Biochemist: The target is a TNase-like domain-containing protein from Gammaproteobacteria.

Its sequence is: MKKLLLIPLLFLSAHTQADYYAKVTYVYDGDTISVTKPNNAKYRVRLVNIDAPEVSHKEKAAPAQPYSAQAKQYLMSMVMNQNVLIKEHGTDNYGRFLGEVYLNKLNVNKAMVASGYAWAYRYKLADQEYLQLENNARTKKIGLWKSPNPINPYEWRKNY

The starting minibinder is: MPLTPEEREKVREMRELIRELRRLYRKLRREARKNPELVDFLKLIKEQMEVAERYVDEAVKKGSSDIDLVVAMLQIAVLAAKRLLRRRRRR

This is the structural model for those sequences.
Amino acid sequence: MKKLLLIPLLFLSAHTQADYYAKVTYVYDGDTISVTKPNNAKYRVRLVNIDAPEVSHKEKAAPAQPYSAQAKQYLMSMVMNQNVLIKEHGTDNYGRFLGEVYLNKLNVNKAMVASGYAWAYRYKLADQEYLQLENNARTKKIGLWKSPNPINPYEWRKNY
Amino acid sequence: MPLTPEEREKVREMRELIRELRRLYRKLRREARKNPELVDFLKLIKEQMEVAERYVDEAVKKGSSDIDLVVAMLQIAVLAAKRLLRRRRRR
Repeated sequence: MKKLLLIPLLFLSAHTQADYYAKVTYVYDGDTISVTKPNNAKYRVRLVNIDAPEVSHKEKAAPAQPYSAQAKQYLMSMVMNQNVLIKEHGTDNYGRFLGEVYLNKLNVNKAMVASGYAWAYRYKLADQEYLQLENNARTKKIGLWKSPNPINPYEWRKNY
Repeated sequence: MPLTPEEREKVREMRELIRELRRLYRKLRREARKNPELVDFLKLIKEQMEVAERYVDEAVKKGSSDIDLVVAMLQIAVLAAKRLLRRRRRR
């Protein structure tokens, strides 16, 4: 029964993810950052479970969404040059690591939604608190929800 | 629905942090007269105070919701404002 012993080992290693600390060294937009670990390794991290208003993309002739600059600036104000805890959730198709970003006790991903600078990203969303935070921000007309016709970044990307 | 003792303490903490953030905002606003680059950061801080005040009002009226997240957001906003004031004082 030698074959069965190998399968459990591989399965166990797939369930182990190490959280890590790293310094935020760049903020691309309201949901994407670059971090540098103490060993100088650099990673792009996408804030999982959220979708921030799109910044401009020259290569697509895509204009910036309303509130994209404010979302980027809010994220920068919290995390730029700070040591953060990254809880990894895998990778995306663009080579970014998906993560929840923590500064002290603050879940930064949730703060982006609660303050009205990002939408909850509904696709395969397990943590329902993100939807509750979005609904609260909508009801209170916080941040981007002050706009009369906010456009979901997913729909925005389809038009550009 | 009355607040629990723990919730009342967190509401007091939120109010203290909002007062501190308001004091820091006034200092940054004075600095912004000399440094127009601060205008965008002032807008962010003002929005953070508005968000926090709305959460305090809801917590008092309807009971606890998301209080721990708001306290953490306020603590970080105060730290960010203090860091910005330190950099501007040295100019």

Structural biologist: All the structures and binding effects we discuss are predicted by computation, and none is measured.

Biochemist: What does the replacement L84E, in the binder's third helix, do?

Structural biologist: It is predicted to improve binding, so this variant becomes the template, the design on which further replacements are made. Neither leucine nor glutamate keeps a steady contact with the target here, so the interface doesn't explain the gain. Glutamate may simply suit a water-facing position better.

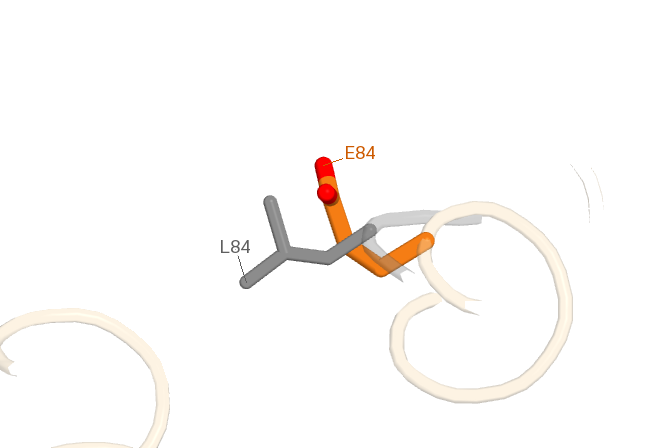
Binder replacement L84E, with the old side chain gray and the new one orange; target residues, blue in close-ups, are too distant to appear here. Each close-up shows one of several predicted models, with close polar atoms joined by dashes; the discussion ignores those that don't recur across predictions.

Biochemist: And I76F, on the same helix?

Structural biologist: That variant ranks far lower than the template. Isoleucine nestles against the target's M78, L103, N104 and L106, while phenylalanine keeps only L103 and L106. Both are hydrophobic, so the likely problem is shape: a broad, rigid ring may be too bulky for this patch.

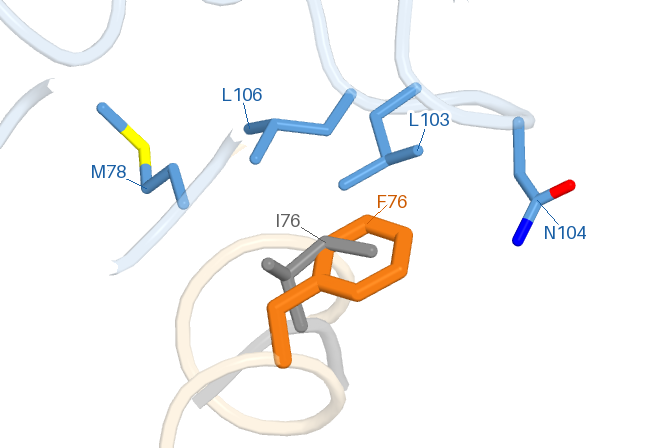
Binder replacement I76F with target residues M78, L103, N104 and L106.

Biochemist: What about L79P, a turn further along?

Structural biologist: It is computed to be unfavorable, and leucine stays. L79 only grazes the target's N104, and proline has no lasting contact. Elsewhere, the hydrogen bond from binder Q48 to target Y74 disappears. Proline lacks the backbone hydrogen that helps hold a helix together, so it may distort the third helix and shift the interface.

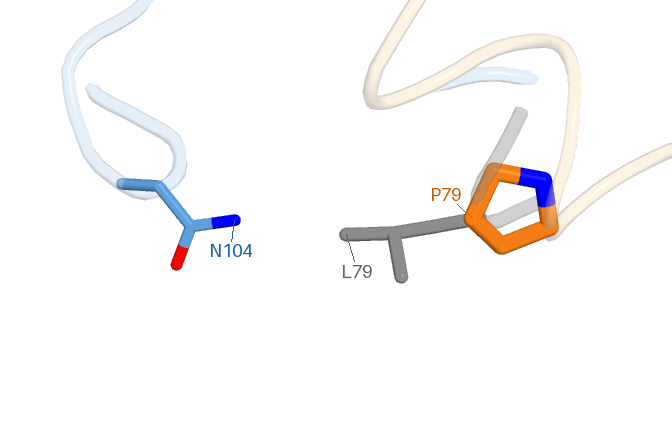
Binder replacement L79P beside target residue N104.

Biochemist: How does Y55E, in the second helix, fare?

Structural biologist: It is predicted to impair binding severely, so the template is unchanged. Tyrosine donates a hydrogen bond to the backbone of target A114 and rests against N136 and K140. With glutamate, the binder cannot be placed reliably. A shorter, charged side chain presumably supplies neither the ring's packing surface nor its hydroxyl donor.

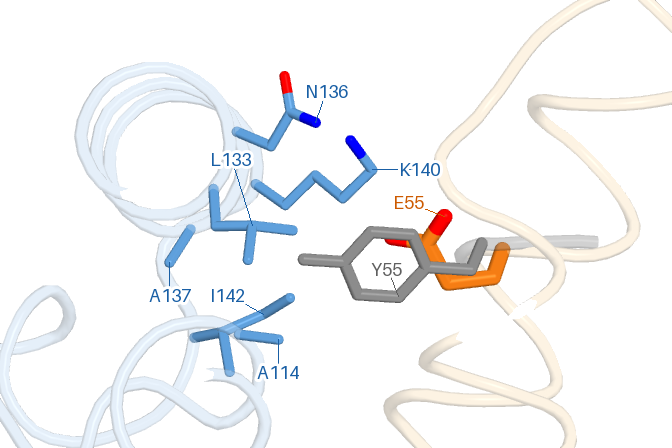
Y55E laid onto the template's pose, with target residues including A114, N136, K140 and I142.

Biochemist: What happens with F41L, also in the second helix?

Structural biologist: The variant ranks far lower and is dropped. Phenylalanine lies against the target's S77, whereas the leucine variant has no dependable docking arrangement. That modest contact hardly explains so large an effect, though the flat ring may provide a fit that branched leucine cannot.

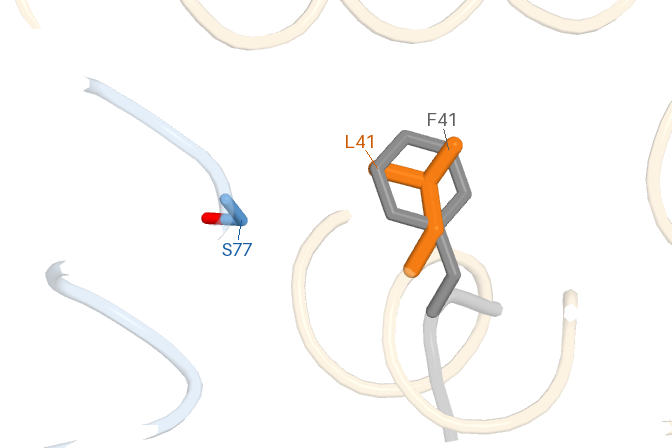
F41L superimposed on the template's pose, next to target residue S77.

Biochemist: Back in the third helix, what does L69D do?

Structural biologist: It is computed to be strongly unfavorable, and L69 stays. Leucine packs between the target's K110 and L133; with aspartate, the binder's position becomes uncertain. Lysine has a long hydrocarbon stem, so this site is probably more oily than the name K110 suggests, and burying a carboxylate there would be costly.

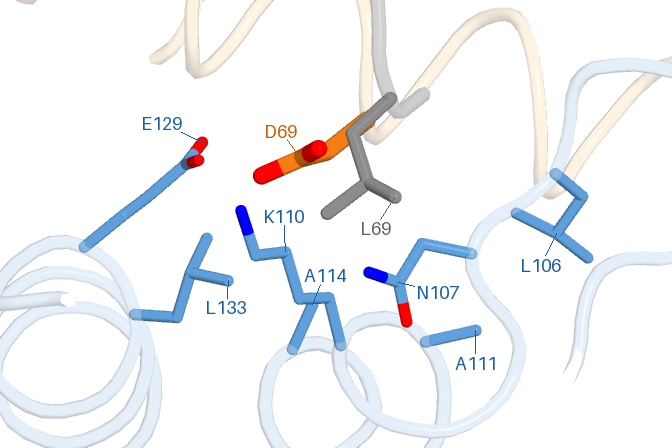
L69D laid onto the template's pose, with target residues including K110, E129 and L133.

Biochemist: And the opposite charge, L69K?

Structural biologist: This also ranks far below the template. No trustworthy complex emerges to compare with leucine's packing against target K110 and L133. Since both charges fare badly, I infer that the site prefers a nonpolar side chain.

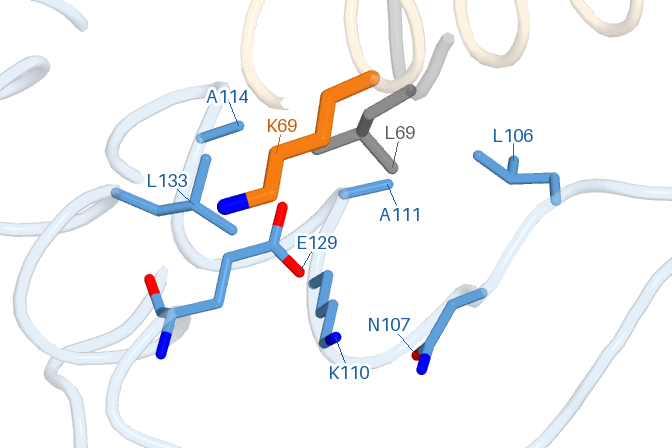
L69K overlaid on the template's pose, with target residues including N107, K110, E129 and L133.

Biochemist: What about L69V?

Structural biologist: Valine is predicted to impair binding greatly too, so the template keeps leucine. Again the binder has no well-defined placement. Valine is nonpolar, but it is shorter and less comfortable in a helix, and it may not span the gap to target K110 and L133. Together, these variants suggest that leucine's reach and shape matter as well as its hydrophobicity.

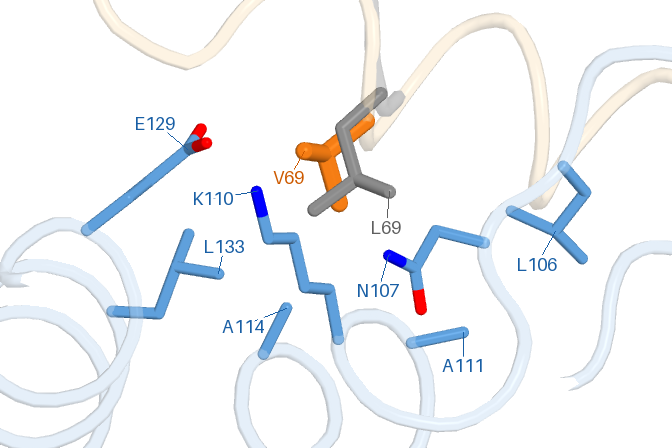
L69V laid onto the template's pose, with target residues including L106, K110, A111 and L133.

Biochemist: How does L44Q, in the second helix, compare?

Structural biologist: It ranks far lower and is not kept. Leucine sits against the target's Q73 and Y74, while the glutamine variant cannot be docked with confidence. An amide is probably a poor substitute for hydrocarbon beside that tyrosine ring, where it may lose water without finding hydrogen-bond partners.

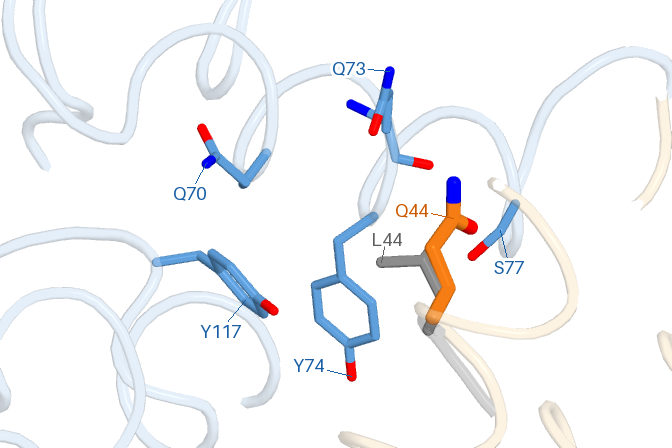
L44Q superimposed on the template's pose, with target residues Q70, Q73, Y74, S77 and Y117.

Biochemist: What does F41Y do?

Structural biologist: It is computed to be strongly favorable, and the template now carries F41Y + L84E. Where phenylalanine packs against target S77, tyrosine only brushes Q73 and S77. Elsewhere, binder Y55 gains packing against target I142, and binder Q48 loses its hydrogen bond to target Y74. These changes don't clearly account for the size of the gain. Possibly the hydroxyl suits this polar edge while the retained ring lets the helix settle a little differently.

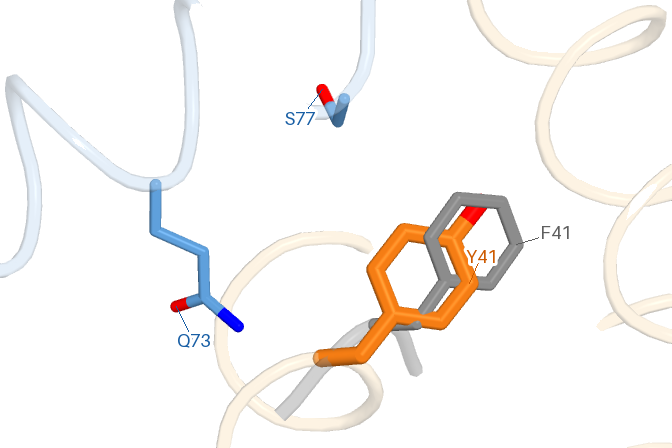
Binder replacement F41Y with target residues Q73 and S77.

Biochemist: And Y41M at that same position?

Structural biologist: Methionine ranks far lower than the new template, so tyrosine stays. The light contacts with target Q73 and S77 vanish, and binder M73 also stops packing against target A114. As leucine and methionine both fare poorly here, an aromatic ring seems important, perhaps for positioning the rest of the interface.

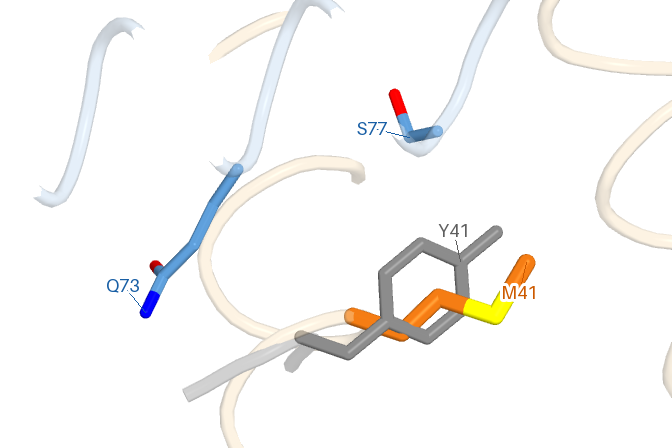
Binder replacement Y41M with target residues Q73 and S77.

Biochemist: What is the outcome for Q48Y, further along the second helix?

Structural biologist: It is predicted to impair binding sharply, and glutamine is retained. In the template, Q48 leans on the target's Y74, but the variant gives no reliable bound arrangement. Although aromatic rings can stack, there may be too little room for another ring here.

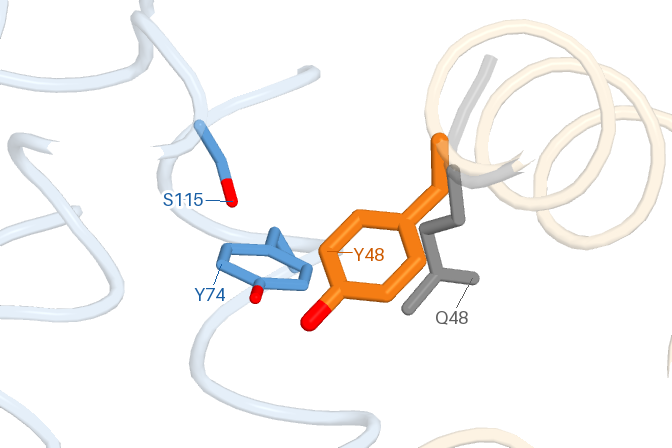
Q48Y laid onto the template's pose, with target residues Y74 and S115.

Biochemist: How about I76T, in the third helix?

Structural biologist: It ranks about level with the template, which keeps isoleucine. Threonine holds on to target M78 and L106 but gives up L103 and N104. It branches close to the backbone as isoleucine does, which may preserve the packing that matters. Set beside I76F, this suggests that the site accepts a smaller side chain more readily than a larger one.

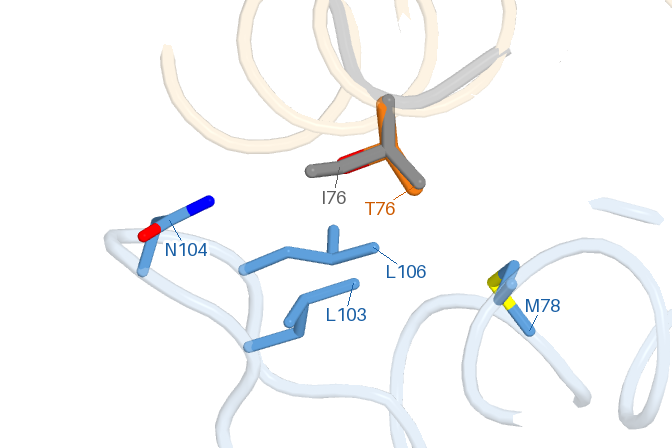
Binder replacement I76T with target residues M78, L103, N104 and L106.

Biochemist: And D66E, in the loop before that helix?

Structural biologist: The replacement is computed to be roughly neutral and is not carried forward. Aspartate hydrogen-bonds to target N136 but lies near the similarly charged E129. Glutamate keeps that bond, no longer sits close to E129, and adds packing against target L133. These apparent gains bring no clear predicted benefit, perhaps because a more flexible side chain costs more to hold still.

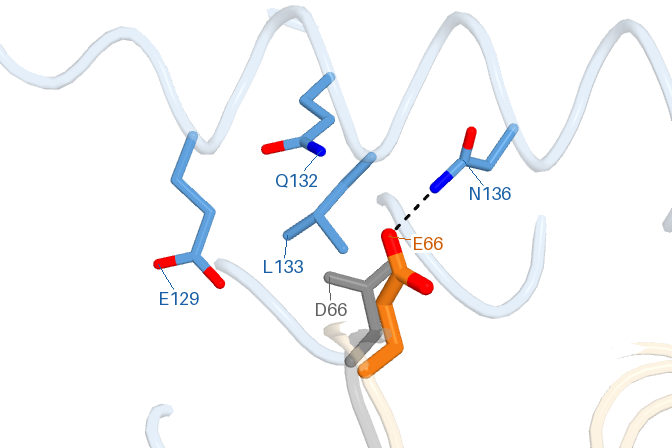
Binder replacement D66E with target residues E129, Q132, L133 and N136.

Biochemist: What happens with L44A, in the second helix?

Structural biologist: It ranks far lower, leaving the template as it is. Leucine in this template contacts target Q73, Y74 and Y117, and alanine holds none of them. Binder Y41 gains packing against target S77, but binder Y55 loses its hydrogen bond to the target's A114 backbone and its contact with I142, while binder M73 comes away from A114. With L44Q, this suggests that a sizeable nonpolar side chain here helps seat both helices.

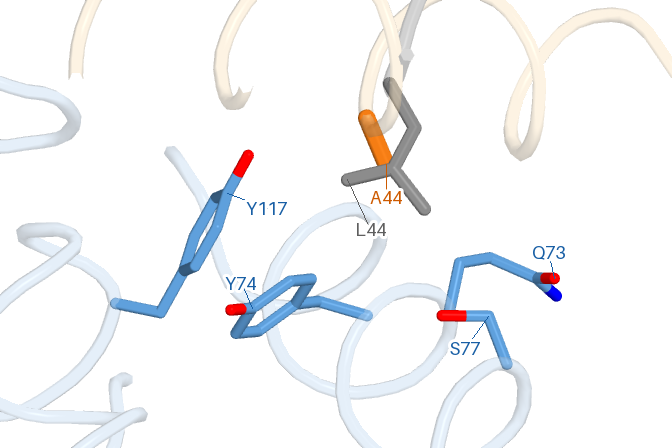
Binder replacement L44A with target residues Q73, Y74, S77 and Y117.

Biochemist: Which design is best overall?

Structural biologist: The variant with F41Y + L84E. It ranks far higher than the starting design, and its interface is predicted with confidence.

Its sequence is: MPLTPEEREKVREMRELIRELRRLYRKLRREARKNPELVDYLKLIKEQMEVAERYVDEAVKKGSSDIDLVVAMLQIAVLAAKRELRRRRRR

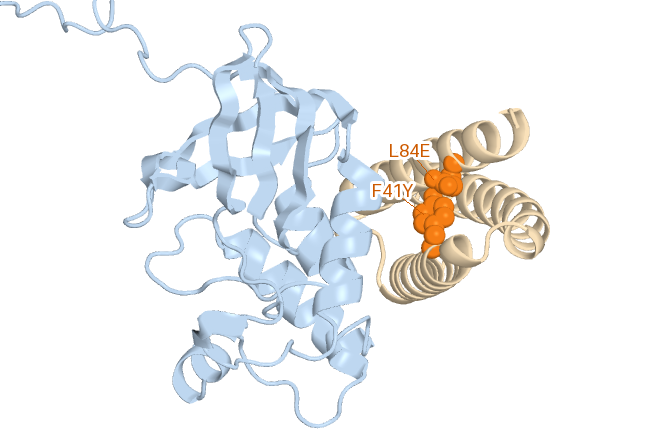
The whole final complex, with the target pale blue, the binder pale orange and the side chains from F41Y + L84E as orange spheres.

Biochemist: So what does this target want from a binder?

Structural biologist: The predictions favor closely fitted nonpolar and aromatic side chains on the binder's second and third helices. That means leucine at 44 against target Q73, Y74 and Y117, leucine at 69 against target K110 and L133, and tyrosine at 55 to pack while bonding to the target's A114 backbone. They favor an aromatic ring at 41, with tyrosine the best tried, glutamine over tyrosine at 48, and a compact branched residue at 76. Either acidic residue serves at 66, and glutamate is preferred to leucine at 84, away from the interface.

In the modelled complex, binder V51, A72 and M73 add hydrophobic packing, and binder E47 and E58 form salt bridges with target K146 and K140 respectively, though no variant tests them. The predictions argue against charge or valine at 69, a tiny or polar residue at 44, losing the ring at 41 or 55, adding one at 48 or 76, and proline within the third helix at 79.